The starting design was a 94-residue minibinder directed at an archaeal DUF2164 domain-containing protein.

Target sequence: MTKVKRRWDILTDEKRKIMIEEIMTYFKNEMDETIGMIAAEKILDFFLENLGLDIYNSAISESKRWLKTRHDDMEIDFDVMLK

Starting binder sequence: SNAFAESFKNADPDVQSYFRKIGSSPKIIAKAREIIERSPDPDARKNLLPFLDGLAEVMAEEGEEEGELSEEEEEDPLKLVRLMRRLYRLAQAQ

Predicted starting complex, target first:
């Protein structure tokens, strides 16, 4: 079974760590609050999931476009065969 | 329908608390929105404006000014925008 690839699902552990650190630095420097890595990771995941609503719709639109192309190709194939 | 508000209501209470601190002033959110709205990058506008609109909506519903802690209201929209754009670019970079 092939999983649908999401943009934030392709983040390497290193990239996730960088993003978590950016959030922790933001809170420390801008909010004068030290948050832990677990909290920062939860914040990151919520951001990505809500950014992912747009990403999800884009993936759905791409899948729809791919399916339409495949359907059109199949129709052409059948037309060529029905001599 | 308000998919952001539903997602926020179902989020971990810690997440709700931290985003309320980020959006603690309607002025910060409004300024951040203005900055992103003027971005020449249409993908950044498309992806980040709905997030800010949803955040503003849930903060208005919750009375986001209840803390009245406005020590950061002077400068922080630009720093918030930088964080959001940095995270967005990192998420897209593959």
């Amino acid at each position: 079974m092939t999983k649908v690839k999401r943009r934030w699902d392709i983040l390497t552990d290193e990239k996730r760590k960088i993003m978590i650190e950016e959030i922790m630095t933001y809170f420390k420097n801008e909010m004068d609050e030290t948050i832990g890595m677990i909290a920062a990771e939860k914040i990151l995941d919520f951001f990505l999931e809500n950014l992912g609503l747009d990403i999800y719709n884009s993936a759905i639109s791409e899948s729809k476009r791919w399916l339409k192309t495949r359907h059109d190709d199949m129709e052409i194939d059948f037309d060529v065969m029905l001599k | 329908s308000n998919a952001f508000a539903e997602s926020f209501k179902n989020a971990d209470p810690d997440v709700q608390s931290y985003f309320r601190k980020i959006g603690s002033s309607p002025k910060i959110i409004a300024k951040a929105r203005e900055i992103i709205e003027r971005s020449p990058d249409p993908d950044a506008r498309k992806n980040l404006l709905p997030f800010l609109d949803g955040l503003a909506e849930v903060m208005a519903e919750e009375g986001e000014e209840e803390g009245e802690l406005s020590e950061e209201e002077e400068e922080d929209p630009l720093k918030l925008v930088r964080l959001m754009r940095r995270l967005y670019r990192l998420a897209q970079a593959q």

All structures and binding effects described here, however plausible, were predicted rather than measured.

The binder lay across a largely helical, hydrophobic surface. Its F4, F8, V15, F19 and F51, from helices 1, 2 and 4, surrounded target F46. Along helix 5, binder L83, M84 and L87 covered target M19, I23, Y26 and F47. Salt bridges joined binder D12, K21 and R86 to target K42, E33 and E22, respectively. Below, residues belong to the binder unless marked as the target's.

## Variant 1: A11L

A11L outperformed the starting design in silico. This loop position touched target F46 both before and after, and the larger leucine probably covered the ring better. The hydrogen bond from S7 to target N50 was lost, but the variant became the running best.

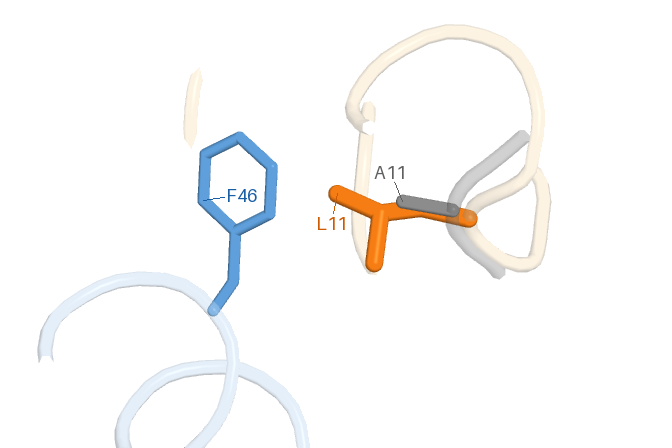
A11L beside target F46, with the old binder overlaid on the new pose (old side chain gray, new orange, target residues blue). Here and below, any dashes link polar atoms that lie close in one sampled model; the description keeps to bonds found in a majority of the models.

## Variant 2: S39V+L90R

S39V+L90R underperformed the running best in silico. In helix 5, R90 kept the leucine's contacts with target I18 and M19 and added a salt bridge to target E22, while loop position 39 had no stable partner. Y18 lost contact with target E33 and I35. The new salt bridge did not ensure a gain, although neither mutation could be blamed individually.

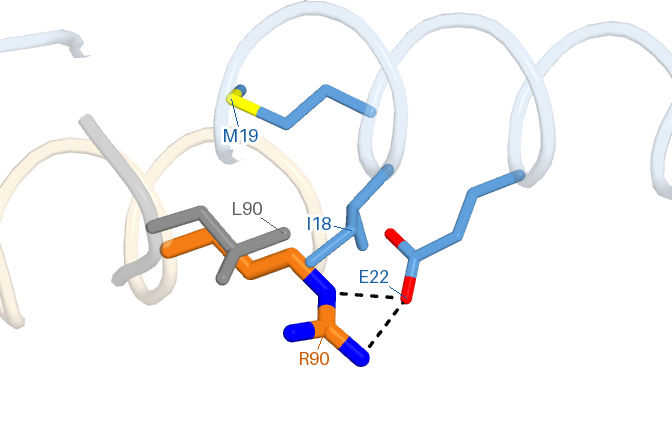
L90R with target I18, M19 and E22.

## Variant 3: S7Y+L87R

In silico, S7Y+L87R underperformed by a wide margin, and no reliable complex emerged. S7 in helix 1 had only grazed the target, whereas L87 had nestled against target M19, I23 and F47. Burying a charge in that hydrophobic patch was the likelier problem, though the tyrosine may have contributed.

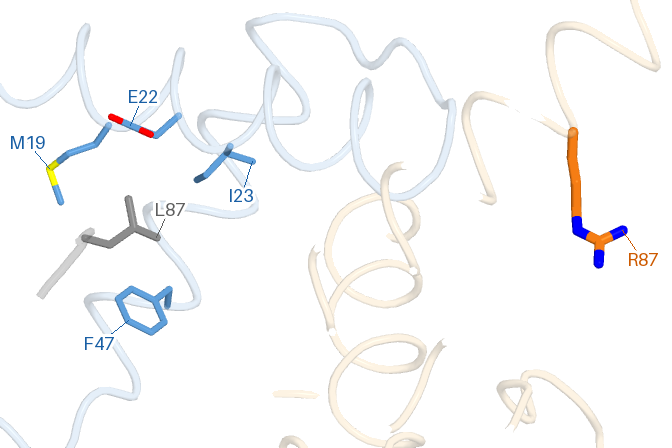
L87R overlaid on the earlier pose, with target M19, E22, I23 and F47.

## Variant 4: F8M

The single mutation F8M underperformed in silico. Methionine still reached target F46 from helix 1, but a flexible chain may have matched that ring less well than another aromatic did. V15 also lost contact with target K42, and Y18 with target E33 and I35.

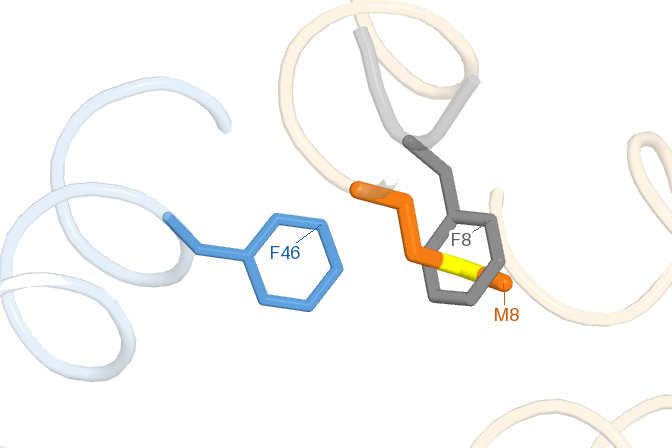
F8M next to target F46.

## Variant 5: D76N+Q92A

D76N+Q92A outperformed the running best in silico and was carried forward. Neither helix 5 position had engaged the target consistently, and afterwards N76 merely brushed target E30. Removing a negative charge near that glutamate may have eased repulsion, but the contacts explained little and the mutations were not tested separately.

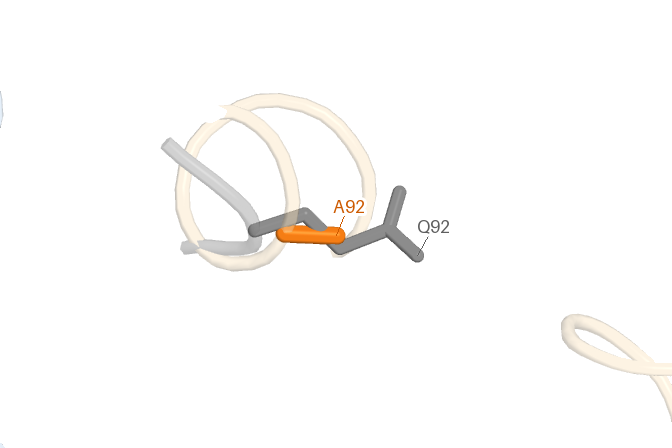
Q92A, with no target residue near enough to be drawn.

## Variant 6: I29V+A91Y

With I29V+A91Y, the design underperformed in silico. Position 29 in helix 3 stayed out of the interface. In helix 5, A91 had made only glancing contacts, whereas Y91 lay against target R7, W8, L11, L48 and I55 and hydrogen-bonded to the backbone of target R7. These additions did not explain the result; the ring may have been too bulky, or valine may have loosened the binder's own packing.

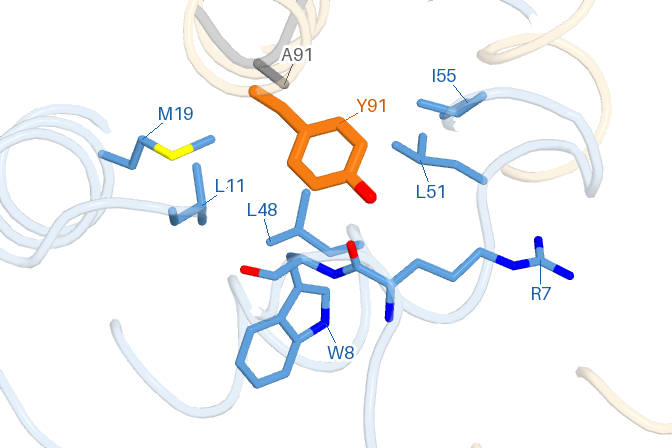
A91Y among target R7, W8, L11, M19, L48, L51 and I55.

## Variant 7: M84F+L90R

M84F+L90R outperformed in silico and became the running best. F84 extended the methionine's contact with target F47 to include target F46. R90 stayed on target M19, adding a salt bridge to target E22 and a backbone hydrogen bond to target K15. The binder shifted, bringing A3 and S7 against target E49 and taking Y18 off target F27 and I35. Because L90R had also appeared in a losing pair, aromatic packing by F84 was a plausible source of the gain, though it was not isolated.

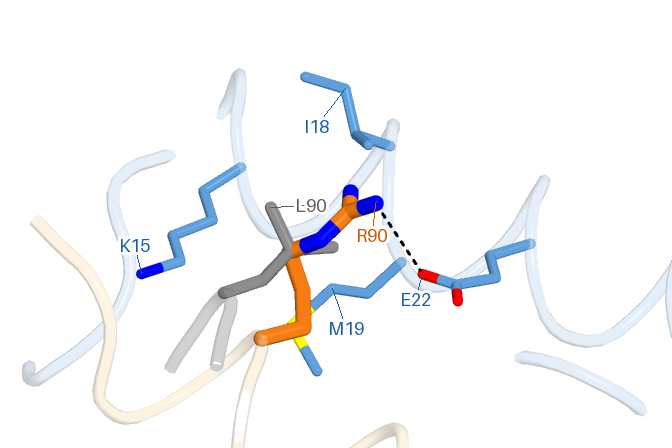
L90R with target K15, I18, M19 and E22.

## Variant 8: F4M+F84M

F4M+F84M underperformed severely in silico, leaving the binder's placement uncertain. F4 had rested on target F46 and N50, and F84 on target F46 and F47. Removing both rings probably weakened the aromatic cluster, suggesting that hydrophobic character alone was insufficient there.

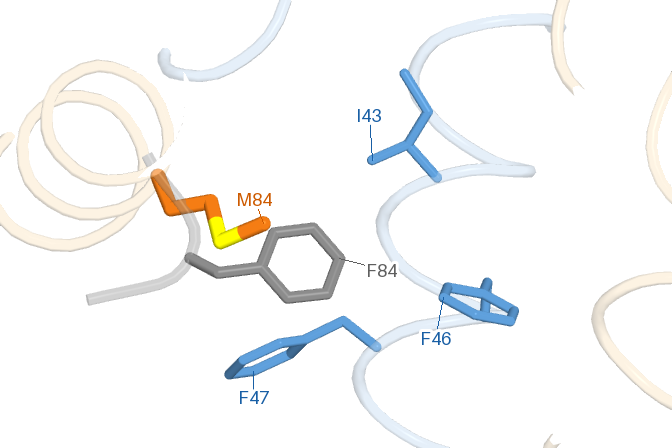
F84M superimposed on the earlier pose, near target I43, F46 and F47.

## Variant 9: A3Y+L11Y

Against the running best, A3Y+L11Y greatly underperformed in silico. Y3 in helix 1 lost the alanine's contact with target E49. Where L11 had touched target K42, I43 and F46, Y11 retained only the last. The binder moved, and S7 came away from target F46 and E49, as though one or both tyrosines were too large for this edge.

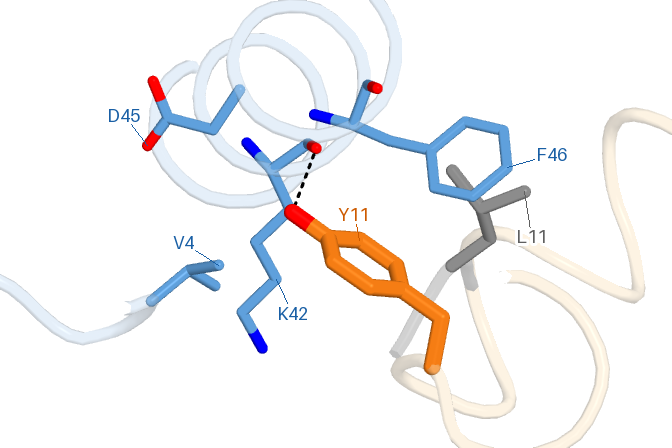
L11Y with target V4, K42, D45 and F46, the old binder overlaid on the new pose.

## Variant 10: K79E+F84Q

K79E+F84Q heavily underperformed in silico and gave no dependable binding mode. K79 in helix 5 had lain along target Y26, E30 and M31, hydrogen-bonding to the backbone of target E30. A glutamate there may have been repelled by that acidic residue, while Q84 offered a polar amide where a ring had met target F46 and F47. Either could have caused the loss.

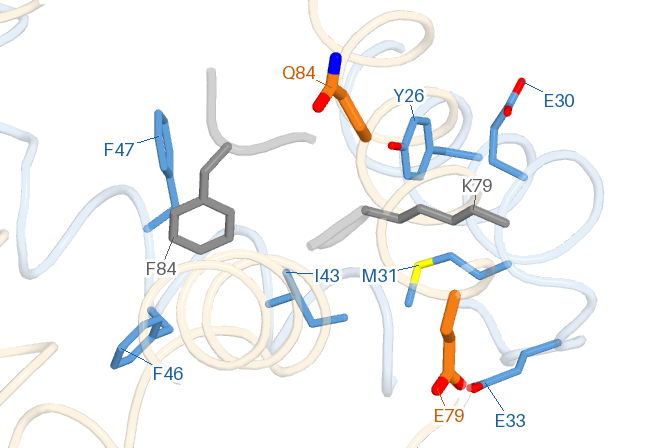
K79E+F84Q on the earlier pose, with target Y26, E30, M31, E33, I43, F46 and F47.

## Variant 11: V15F+F19W

The pair V15F+F19W underperformed sharply in silico, and the complex could not be modelled with confidence. In helix 2, V15 had contacted target F27 and I43, and F19 target F46. Both replacements were hydrophobic but larger, so they probably overfilled an already occupied space.

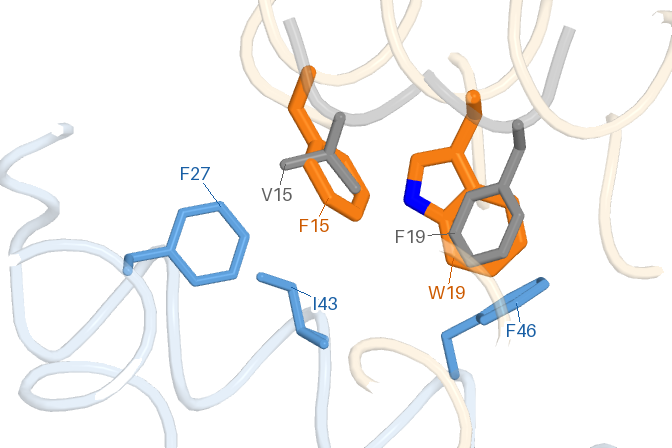
V15F+F19W overlaid on the earlier pose, with target F27, I43 and F46.

## Variant 12: F4N+S7R

In silico, F4N+S7R far underperformed the running best, with no trustworthy pose. Asparagine removed the ring that had covered target F46 and N50. Arginine replaced a small serine that had fitted against target F46 and E49 and hydrogen-bonded to target N50. Lost hydrophobic cover and crowding were both plausible causes.

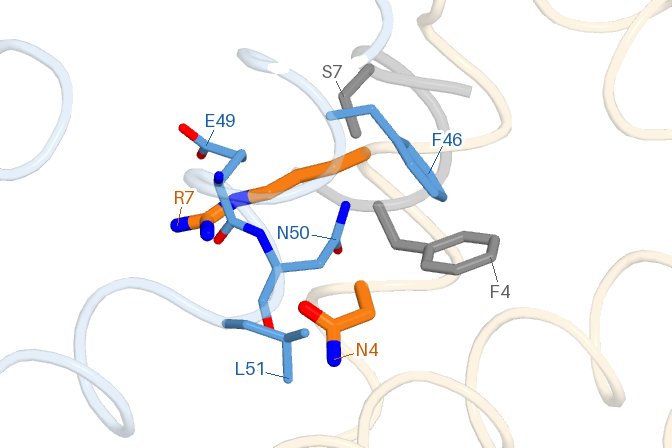
F4N+S7R on the earlier pose, beside target F46, E49, N50 and L51.

## Variant 13: F4W+Y88R

F4W+Y88R underperformed by a large margin in silico and could not be placed reliably. Y88 in helix 5 had leaned on target F47 and I55 and hydrogen-bonded to target S58, a mostly nonpolar setting likely to disfavor arginine. Tryptophan kept position 4 aromatic but may have been too wide beside target F46 and N50.

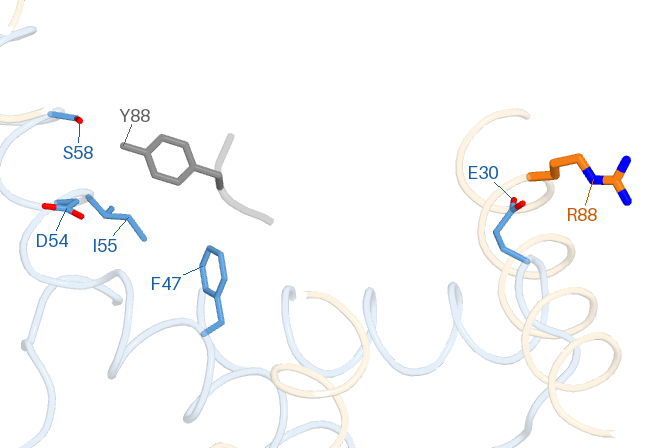
Y88R superimposed on the earlier pose, with target E30, F47, D54, I55 and S58.

## Variant 14: G54R

G54R outperformed the running best in silico and was retained. Neither residue at this helix 4 position made a lasting target contact, so the effect appeared indirect. F84 gained contact with target L51, N47 replaced Y88 as hydrogen-bond partner of target S58, and D43 approached the like-charged target E62. Replacing glycine may have steadied the helix, although the contacts did not establish this.

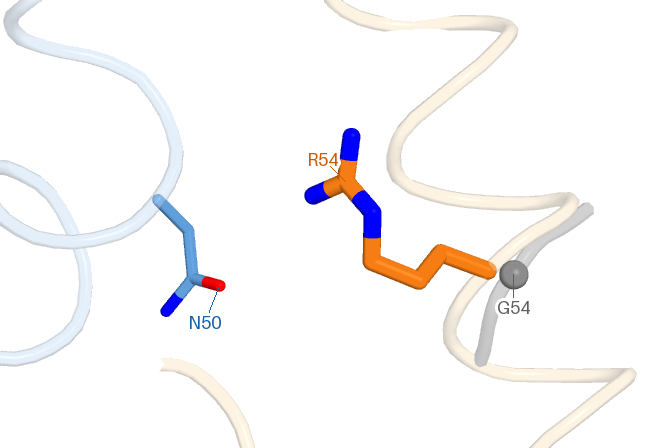
G54R with target N50.

## Variant 15: N47H

N47H performed about as well as the running best in silico and was not adopted. In helix 4, histidine stayed against target D54 but lost the hydrogen bond to target S58, while D43 left target S58 and E62. That bond may have mattered little, or reduced repulsion may have offset its loss.

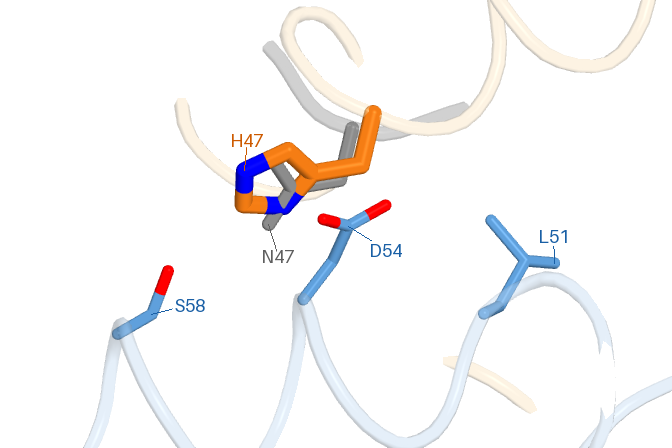
N47H near target L51, D54 and S58.

## Variant 16: L87F

L87F alone greatly underperformed in silico. Phenylalanine kept the leucine's contacts with target M19 and F47 but lost target I23. The binder repositioned, separating L83 from target F27 and A91 from target M19. The rigid ring apparently fitted this patch poorly and disturbed the neighboring turns of helix 5.

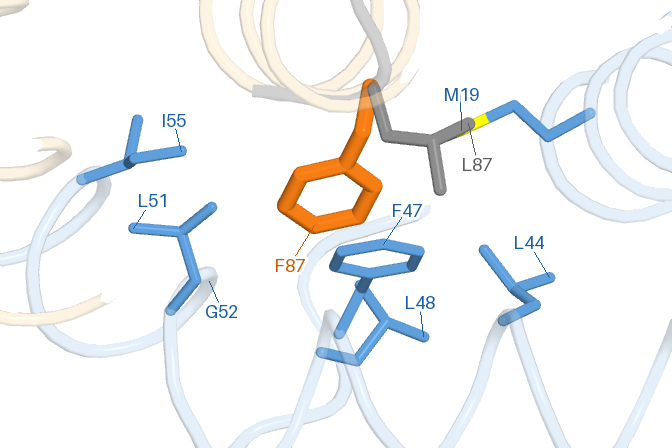
L87F among target M19, L44, F47, L48, L51, G52 and I55.

## Variant 17: A3S+K79D

With A3S+K79D, the design underperformed severely in silico and yielded no credible complex. A3 had touched target E49, and K79 had spanned target Y26, E30 and M31. As with K79E, an acid near target E30 was a reasonable suspect, although both mutations were tested only alongside another.

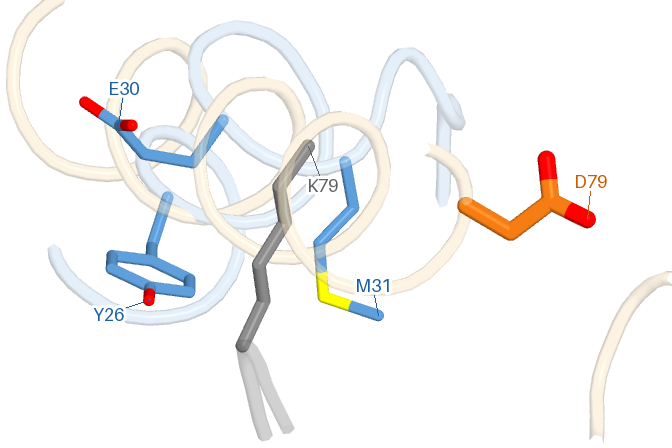
K79D overlaid on the earlier pose, with target Y26, E30 and M31.

## Variant 18: N47D

N47D roughly matched the running best in silico and was not kept. Aspartate preserved the contact with target D54 and the hydrogen bond to target S58, but brought like charges together. A new hydrogen bond from K46 to target S58 may have compensated.

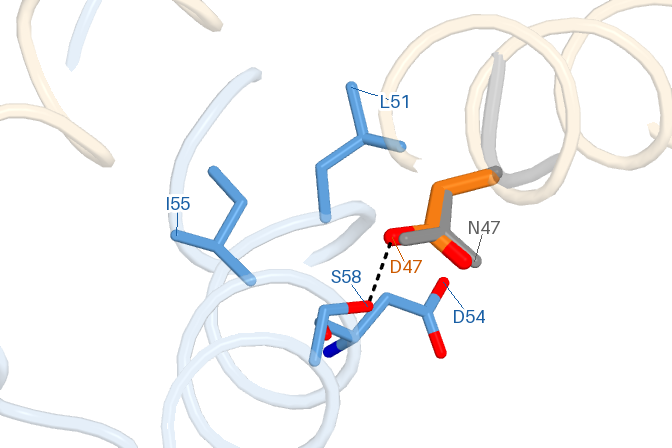
N47D with target L51, D54, I55 and S58.

## The final design

The best design overall was variant 14, carrying A11L+G54R+D76N+M84F+L90R+Q92A. It far outperformed the starting design in silico, and its interface was predicted with confidence.

Final binder sequence: SNAFAESFKNLDPDVQSYFRKIGSSPKIIAKAREIIERSPDPDARKNLLPFLDRLAEVMAEEGEEEGELSEEEEENPLKLVRLFRRLYRRAAAQ

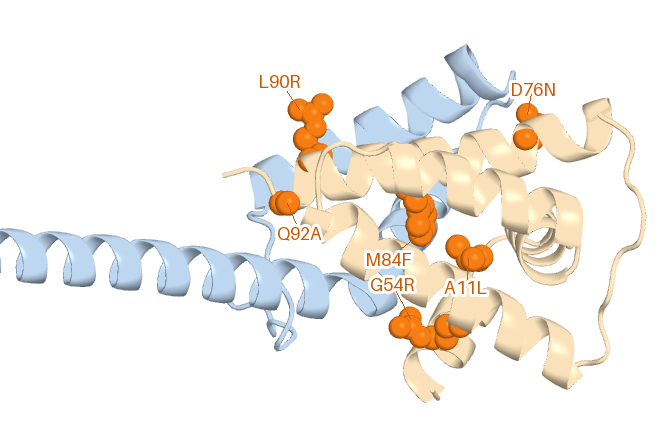
The final complex, with the target pale blue, the binder pale orange and side chains that differ from the start as orange spheres.

## What the predictions favored

The predictions favored closely fitted hydrophobic cover over target F46 and F47. This came from phenylalanines at binder positions 4, 8, 19, 51 and 84, tyrosine at 88, and leucines at 11 and 87, with V15 and L83 covering neighboring hydrophobic residues. Single mutations gave the clearest evidence: leucine was preferred to alanine at 11, phenylalanine to methionine at 8, and leucine to phenylalanine at 87.

Around this core, the favored design kept small residues at 3 and 7 against target E49, lysine at 79 and neutral asparagine at 76 near target E30 and E33, and salt bridges from D12 to target K42 and from R90 to target E22. These preferences were less certain, resting on paired mutations or contacts alone. Position 47 tolerated asparagine, histidine or aspartate, and arginine was preferred to glycine at 54 despite lacking a stable target contact.

The predictions disfavored variants that put charged or polar side chains in the hydrophobic core, acids at 79, or bulkier rings at 3, 11, 15, 19, 87 or 91. Additional contacts did not by themselves improve predicted binding; side chains apparently had to suit both the local chemistry and the available space.